An exposed tyrosine on a helix of the large ribosomal subunit protein bL9, from Pseudomonadota, is the landmark of this site, which extends across neighboring loops to a set of strands. The structures and outcomes here are all computed: each verdict comes from a prediction of the interface, not from an assay.

The target sequence is: MQIILLDKVVNLGNLGEIVKVKDGYARNFLIPSGRARRATEANKAEFEAKRAELEKAAAAKLAEAQAQGEKLGGTTVKLTQKAGVDGRLFGSVTNHDIAEELNKQGYKIAKSQVRLPSGPIKTVGDSTVSVALHTDVVVEVTVSVYGETA

The starting design, an 83-residue minibinder, is: SSEEELDRERQRRFLERAQEAMEEIGDRMDETEDDPKLQKKYRRQMRILHEYQEVAAKRPKLAGAFEFEDGKPNLPGFDDDDQ

A model of the two together, with the target as the first chain:
């Protein structure tokens, strides 16, 4: 299926590019999520008529994400969990726990935006995690996990 | 350096494998339109793959930690059932 990108999509291209993808990927993800439209002649003409508005909206999304990234990037999130004397957590720290703590601090972060490079955190100490605010805005946050010895 | 070269190769590999997985999930969604539980699962998996693709594209070093084992990505929440 040929599609017109309505926003930048990783591995596919930038806004306004026409790319070929599998039908199911387009039908079940790209089109319903508003990232693409079928590249019919009617849709191509409609896209060109709306190009300036779409580019303005994309720039505003990027600018907002960049502003949030400047506030969030390089921050430290402190979490306390039960741990053994060896520093192993009895449970783990997940992206949900990190998102929840960030939201307590006044951010608006979905757990799906928090990326753990090695999966759930299982030991006390500092770890670097990623928060994906936008396709082009990924920031790093330090997660400091403290052990509760009681 | 050879470490940076490995990170970029792992990044490229993950981006490609994630794209292939999303395309396969899309096909499975077409084949299972009448199963709402599978549709929920596949939509979540599609979203997770897409979002980790975004991280991997920006951060080659982090992308090296994202792997496929036995055809499944090692991404948090990927195999969770809907609650």
């Amino acid at each position: 299926m040929q599609i017109i990108l309505l926003d930048k999509v990783v591995n596919l291209g930038n806004l306004g590019e026409i790319v070929k993808v599998k039908d199911g990927y387009a039908r079940n993800f790209l089109i319903p999520s508003g990232r693409a439209r079928r590249a019919t002649e009617a849709n191509k003409a409609e896209f060109e008529a709306k190009r300036a508005e779409l580019e303005k909206a994309a720039a505003a999304k990027l600018a907002e994400a960049q502003a949030q990234g400047e506030k969030l990037g390089g921050t430290t999130v402190k979490l306390t969990q039960k741990a053994g004397v060896d520093g192993r957590l009895f449970g783990s720290v997940t992206n949900h726990d990190i998102a929840e703590e960030l939201n307590k601090q006044g951010y608006k972060i979905a757990k799906s935006q928090v990326r753990l490079p090695s999966g759930p955190i299982k030991t006390v100490g500092d770890s670097t995690v990623s928060v994906a605010l936008h396709t082009d805005v990924v920031v790093e946050v330090t997660v400091s996990v403290y052990g509760e010895t009681a | 350096s050879s470490e940076e070269e490995l990170d970029r190769e792992r990044q490229r590999r993950f981006l490609e494998r994630a794209q292939e997985a999303m395309e396969e999930i899309g096909d499975r969604m077409d084949e299972t339109e009448d199963d709402p539980k599978l549709q929920k699962k596949y939509r979540r998996q599609m979203r997770i793959l897409h979002e980790y693709q975004e991280v991997a594209a920006k951060r080659p070093k982090l992308a090296g930690a994202f792997e496929f084992e036995d055809g499944k990505p090692n991404l948090p929440g990927f195999d969770d059932d809907d609650q």

The binder's first helix lies against that tyrosine, target Tyr25, and nearby Lys22, Arg27 and Asn28. Its second helix runs past target Phe29, Val10 and Arg115 toward Val138, and its third meets target Pro117. Each variant is compared with the baseline, the best design so far, and its mutations carry forward only if it does better.

Glu51Arg and Glu54Ile, in the second helix, together leave predicted affinity about the same. Binder position 51 loses its salt bridge to target Arg115 and hydrogen bond to Ser112, and brings a like charge near target Arg35. The isoleucine touches target Thr135 without the former hydrogen bond. These polar links appear dispensable.

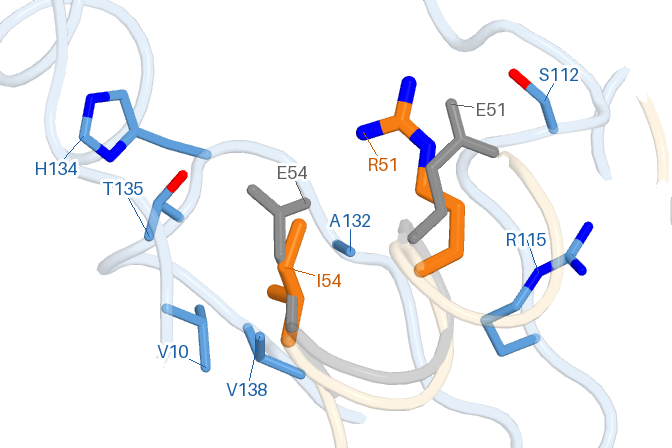
Glu51Arg and Glu54Ile, with old side chains gray, new ones orange, and target residues, including Ser112, Arg115 and Thr135, blue. Only one of the repeated predictions is pictured each time, with dashes for its possible hydrogen bonds; some don't hold up in repeat predictions, and the text doesn't count them.

Glu51Asp alone also performs on a par with the baseline in silico. The shorter acid has no lasting contact with target Ser112 or Arg115, again suggesting that the glutamate contributes little.

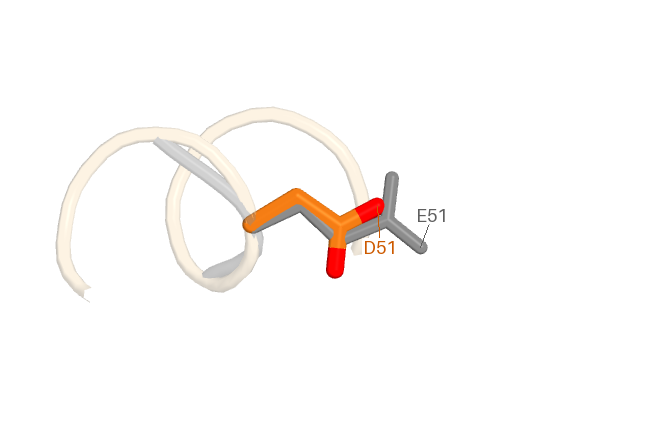
Glu51Asp, with the old binder overlaid on the new pose and no target residue near enough to draw.

With Met46Leu and Tyr52Phe, in the same helix, predicted affinity holds steady. The leucine keeps target Phe29 and trades Tyr25 for Asn28. The phenylalanine still rests on target Arg115 but, lacking a hydroxyl, drops the hydrogen bond to the Leu116 backbone.

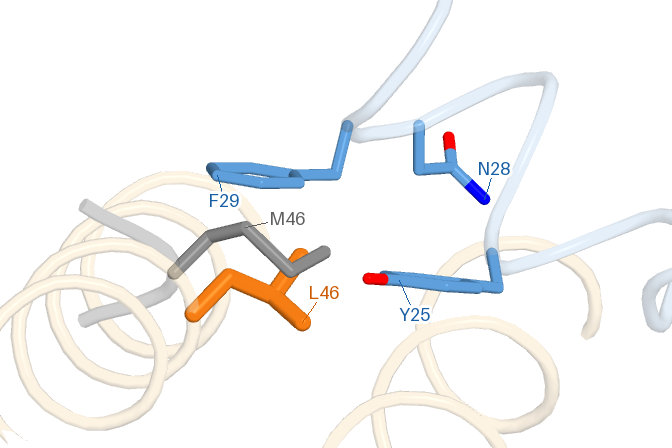
Met46Leu beside target Tyr25, Asn28 and Phe29.

The first-helix variant Leu15Asp, Glu16Tyr and Asp30Tyr underperforms severely in silico, and cannot be reliably placed on the target. In the baseline, binder Asp30 makes a salt bridge with target Arg27 and a hydrogen bond to Asn28, while binder Leu15 has a backbone hydrogen bond to target Asn11, which binder Glu16 only grazes. Losing the Asp30 links is a plausible cause, but no mutation is isolated.

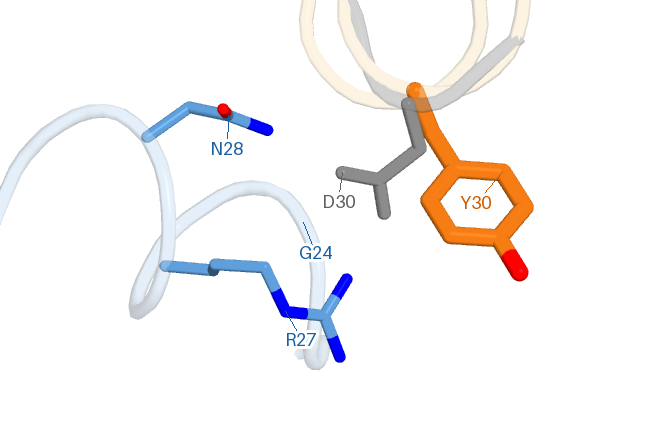
Asp30Tyr, overlaid on the earlier design's pose, with target Gly24, Arg27 and Asn28.

Glu23Asn in the first helix and Glu54His in the second make little difference to predicted affinity. The asparagine keeps target Lys22 but leaves Tyr25, and the histidine exchanges a hydrogen bond to target Thr135 for added packing on Val10. Binder Asp27 also loses its salt bridge to target Lys22, with no evident net cost.

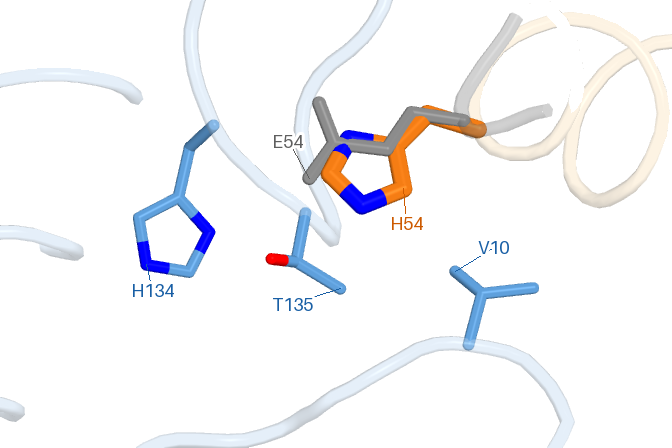
Glu54His with target Val10, His134 and Thr135.

Lys58Gln and Arg59Ile, where the second helix gives way to a loop, outperform the baseline in silico and are carried forward. Hydrogen bonds to the backbone of target Asp136 and Val138 disappear, but the glutamine still lies against both residues, and the isoleucine packs against target Val138 and Glu140. Nonpolar contact may suit this strand better than long, charged side chains do, though the two mutations share the credit.

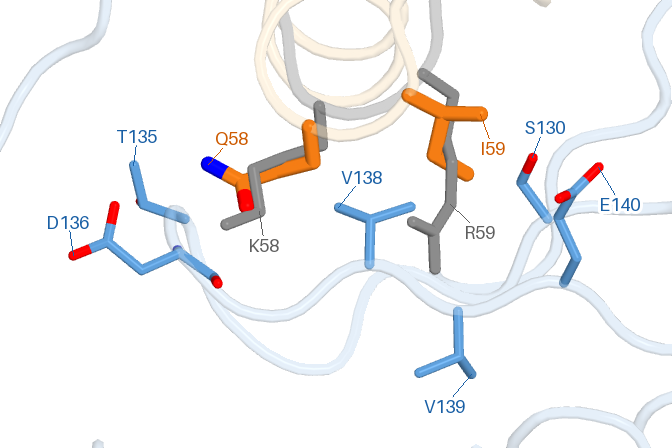
Lys58Gln and Arg59Ile facing target Asp136, Val138 and Glu140.

Ala57Pro lowers predicted affinity. The alanine sits against target Val10, whereas the proline hardly reaches it, and binder Gln53 loses its contact there too. Proline cannot donate a backbone hydrogen bond and probably distorts the end of the second helix.

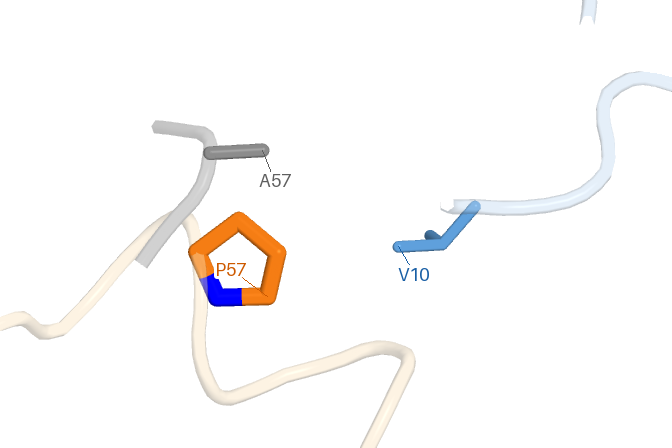
Ala57Pro next to target Val10.

A turn earlier, Gln53Ala matches the baseline in silico. Alanine still reaches target Val10, so the longer polar side chain seems unnecessary. Binder Ala57 slips off that valine, while binder Leu15 and Gln19 gain packing on target Asn11.

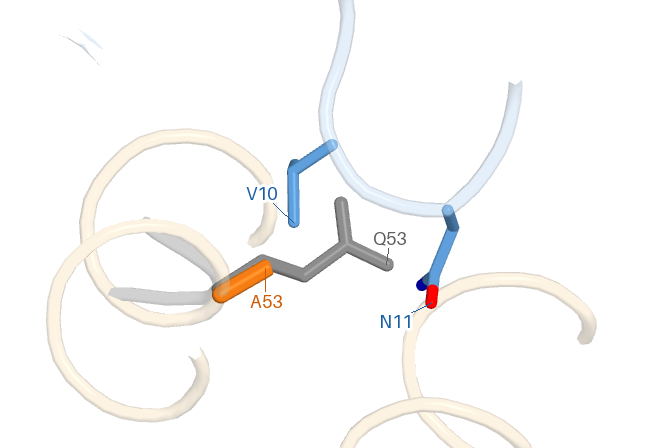
Gln53Ala with target Val10 and Asn11.

For Gly26Gln, in the first helix, predicted affinity is far lower, and no dependable binding arrangement emerges. The glycine makes a backbone hydrogen bond to target Asn28. The two helices probably approach too closely here to admit a large side chain.

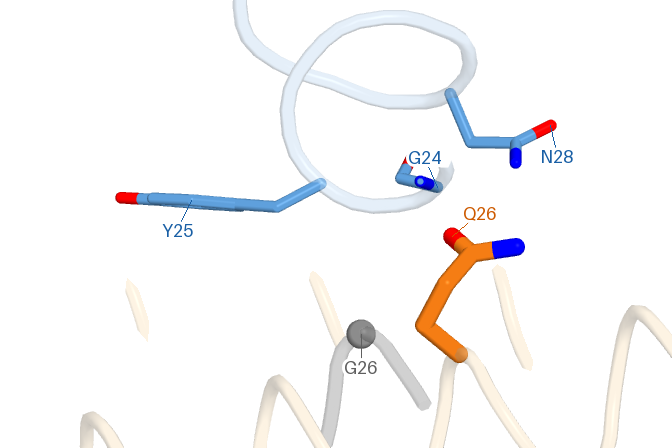
Gly26Gln with target Gly24, Tyr25 and Asn28.

Ile59Leu raises predicted affinity and joins the baseline. Both isomers contact target Val138 and Glu140, so the contacts do not explain the gain. Leucine branches farther from the backbone and may simply fit this loop position more comfortably.

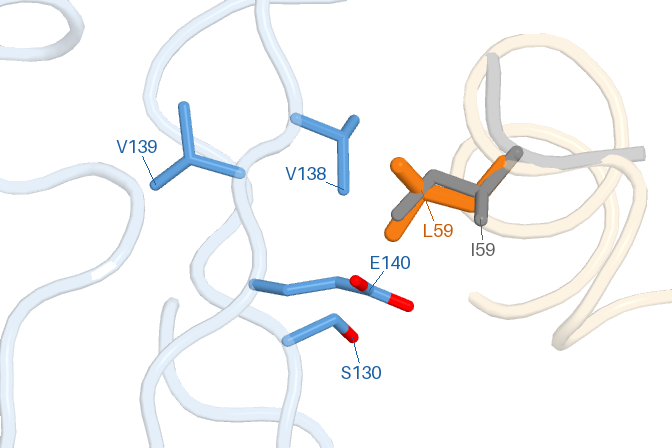
Ile59Leu against target Ser130, Val138 and Glu140.

Asp27Glu is neutral in silico. Either acid forms the salt bridge from the first helix to target Lys22, whose flexible side chain presumably accommodates the extra length.

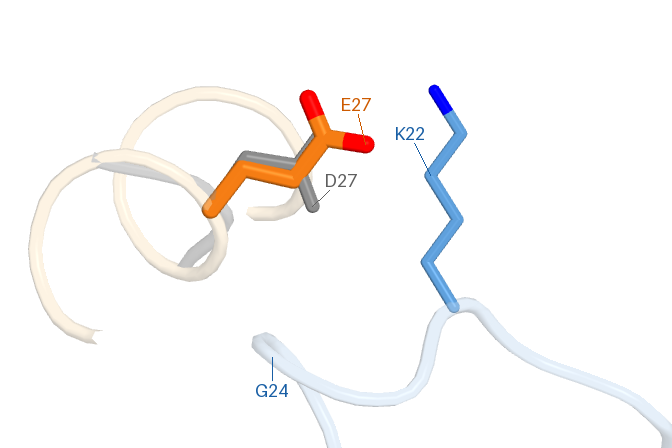
Asp27Glu near target Lys22 and Gly24.

Combining Gln19Asp in the first helix with His50Tyr in the second leaves predicted affinity essentially unchanged. Binder position 19 gives up packing on target Tyr25 for a hydrogen bond to Asn11. The new tyrosine keeps contact with target Phe29 and Arg35 and adds Val9, but loses the histidine's hydrogen bond to Arg35. Gains and losses may cancel.

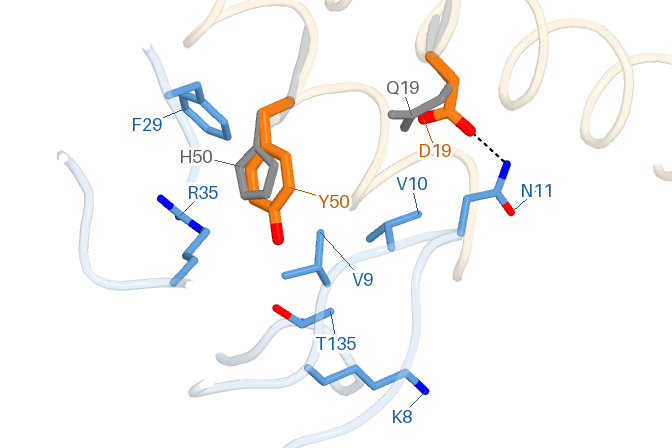
Gln19Asp and His50Tyr among target Val9, Asn11, Phe29 and Arg35.

The variant with Glu9Arg, Met46Leu and Leu62Phe outperforms the baseline in silico, and all three mutations are kept. In the third helix, binder Leu62 by now only brushes target Ser130 and Glu140, whereas the phenylalanine spreads across Pro117, Thr128, Val129, Ser130 and Glu140. Binder position 9 makes no stable contact either way, and position 46 keeps target Phe29 while losing Tyr25. The broad aromatic ring is thus the likeliest source of the gain, although it is not tested alone.

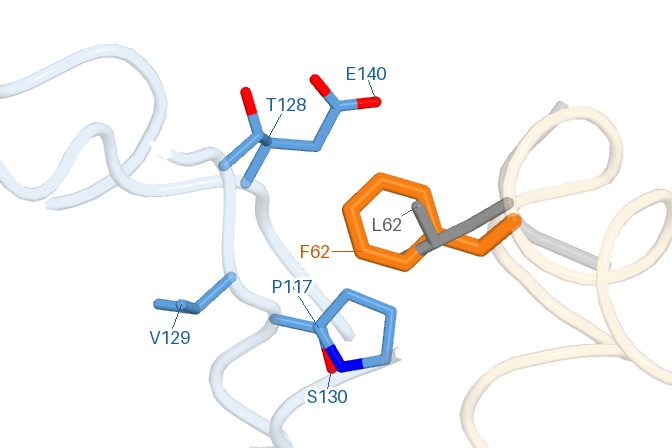
Leu62Phe with target Pro117, Thr128, Val129, Ser130 and Glu140.

The reversion Gln58Lys has no clear effect on predicted affinity. Lysine adds a salt bridge to target Asp136 but sits near the like charge of target Lys8, which may offset it. This suggests that the earlier paired gain owes more to binder position 59.

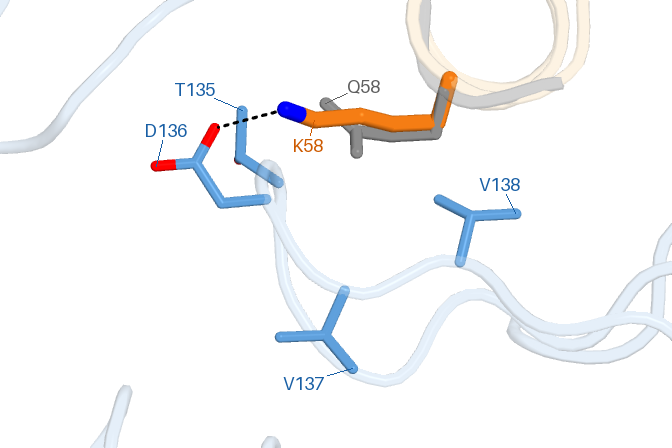
Gln58Lys beside target Asp136 and Val138.

Gly26Met underperforms by a wide margin in silico. As with glutamine, the close approach to target Asn28 gives way to an uncertain placement. Since polar and nonpolar replacements fare alike, bulk is the probable problem.

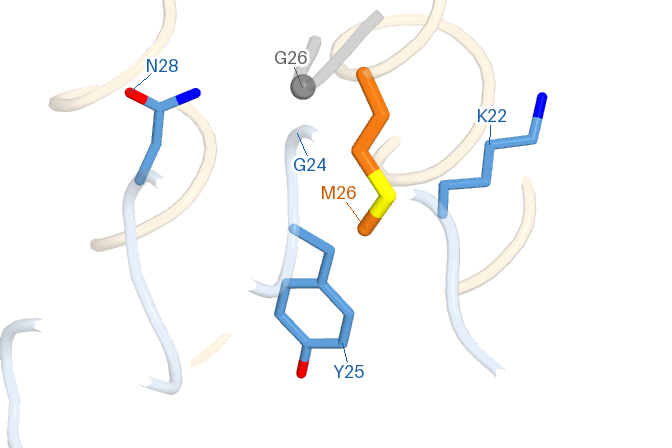
Gly26Met with target Lys22, Gly24, Tyr25 and Asn28.

When Gln58Lys is paired with Leu59Asn, predicted affinity is much lower. The asparagine hydrogen-bonds to target Glu140 but forfeits the leucine's packing there and on Val138, and contacts shift along the second helix. Because Gln58Lys alone is neutral, the loss of hydrophobic contact at binder position 59 is the likely cause.

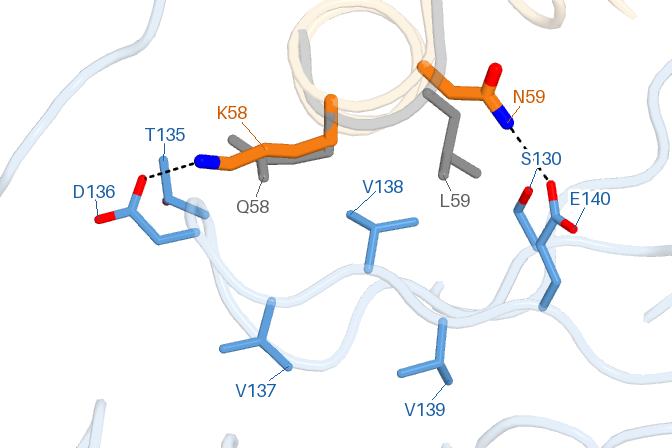
Gln58Lys and Leu59Asn facing target Asp136, Val138 and Glu140.

Glu23His and Glu33Lys, in the first helix and the following loop, come out level with the baseline in silico. The histidine preserves packing on target Lys22 and Tyr25. The lysine gives up a salt bridge to target Arg27, which appears expendable from this loop position.

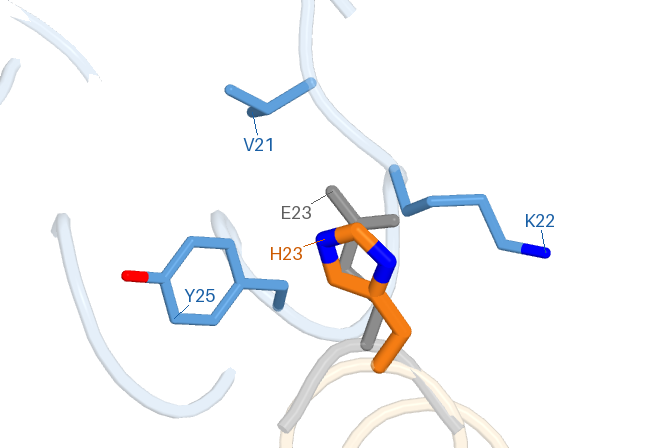
Glu23His with target Val21, Lys22 and Tyr25.

The best design overall carries Glu9Arg, Met46Leu, Lys58Gln, Arg59Leu and Leu62Phe. Its interface is confidently modelled, and its predicted affinity is far higher than that of the starting design.

Its sequence is: SSEEELDRRRQRRFLERAQEAMEEIGDRMDETEDDPKLQKKYRRQLRILHEYQEVAAQLPKFAGAFEFEDGKPNLPGFDDDDQ

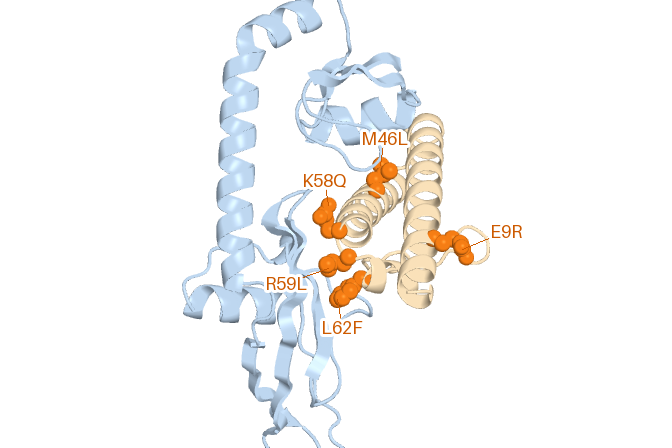
The final complex, with the target pale blue, the binder pale orange, and side chains that differ from the start as orange spheres.

The predictions favor a binder that fits closely against the target's Tyr25 helix and covers the strand surface with nonpolar side chains. At the helix, that means glycine at binder position 26 and probably aspartate at 30, facing target Arg27 and Asn28. At the strands, it means leucine at binder position 59, against target Val138 and Glu140, and probably phenylalanine at 62, reaching from target Pro117 to Glu140. They disfavor bulk at binder position 26, proline at 57 and a polar side chain at 59. Binder positions 23, 27, 51, 53, 54 and 58 tolerate the substitutions tried, and rearranging their salt bridges and hydrogen bonds brings no clear predicted benefit.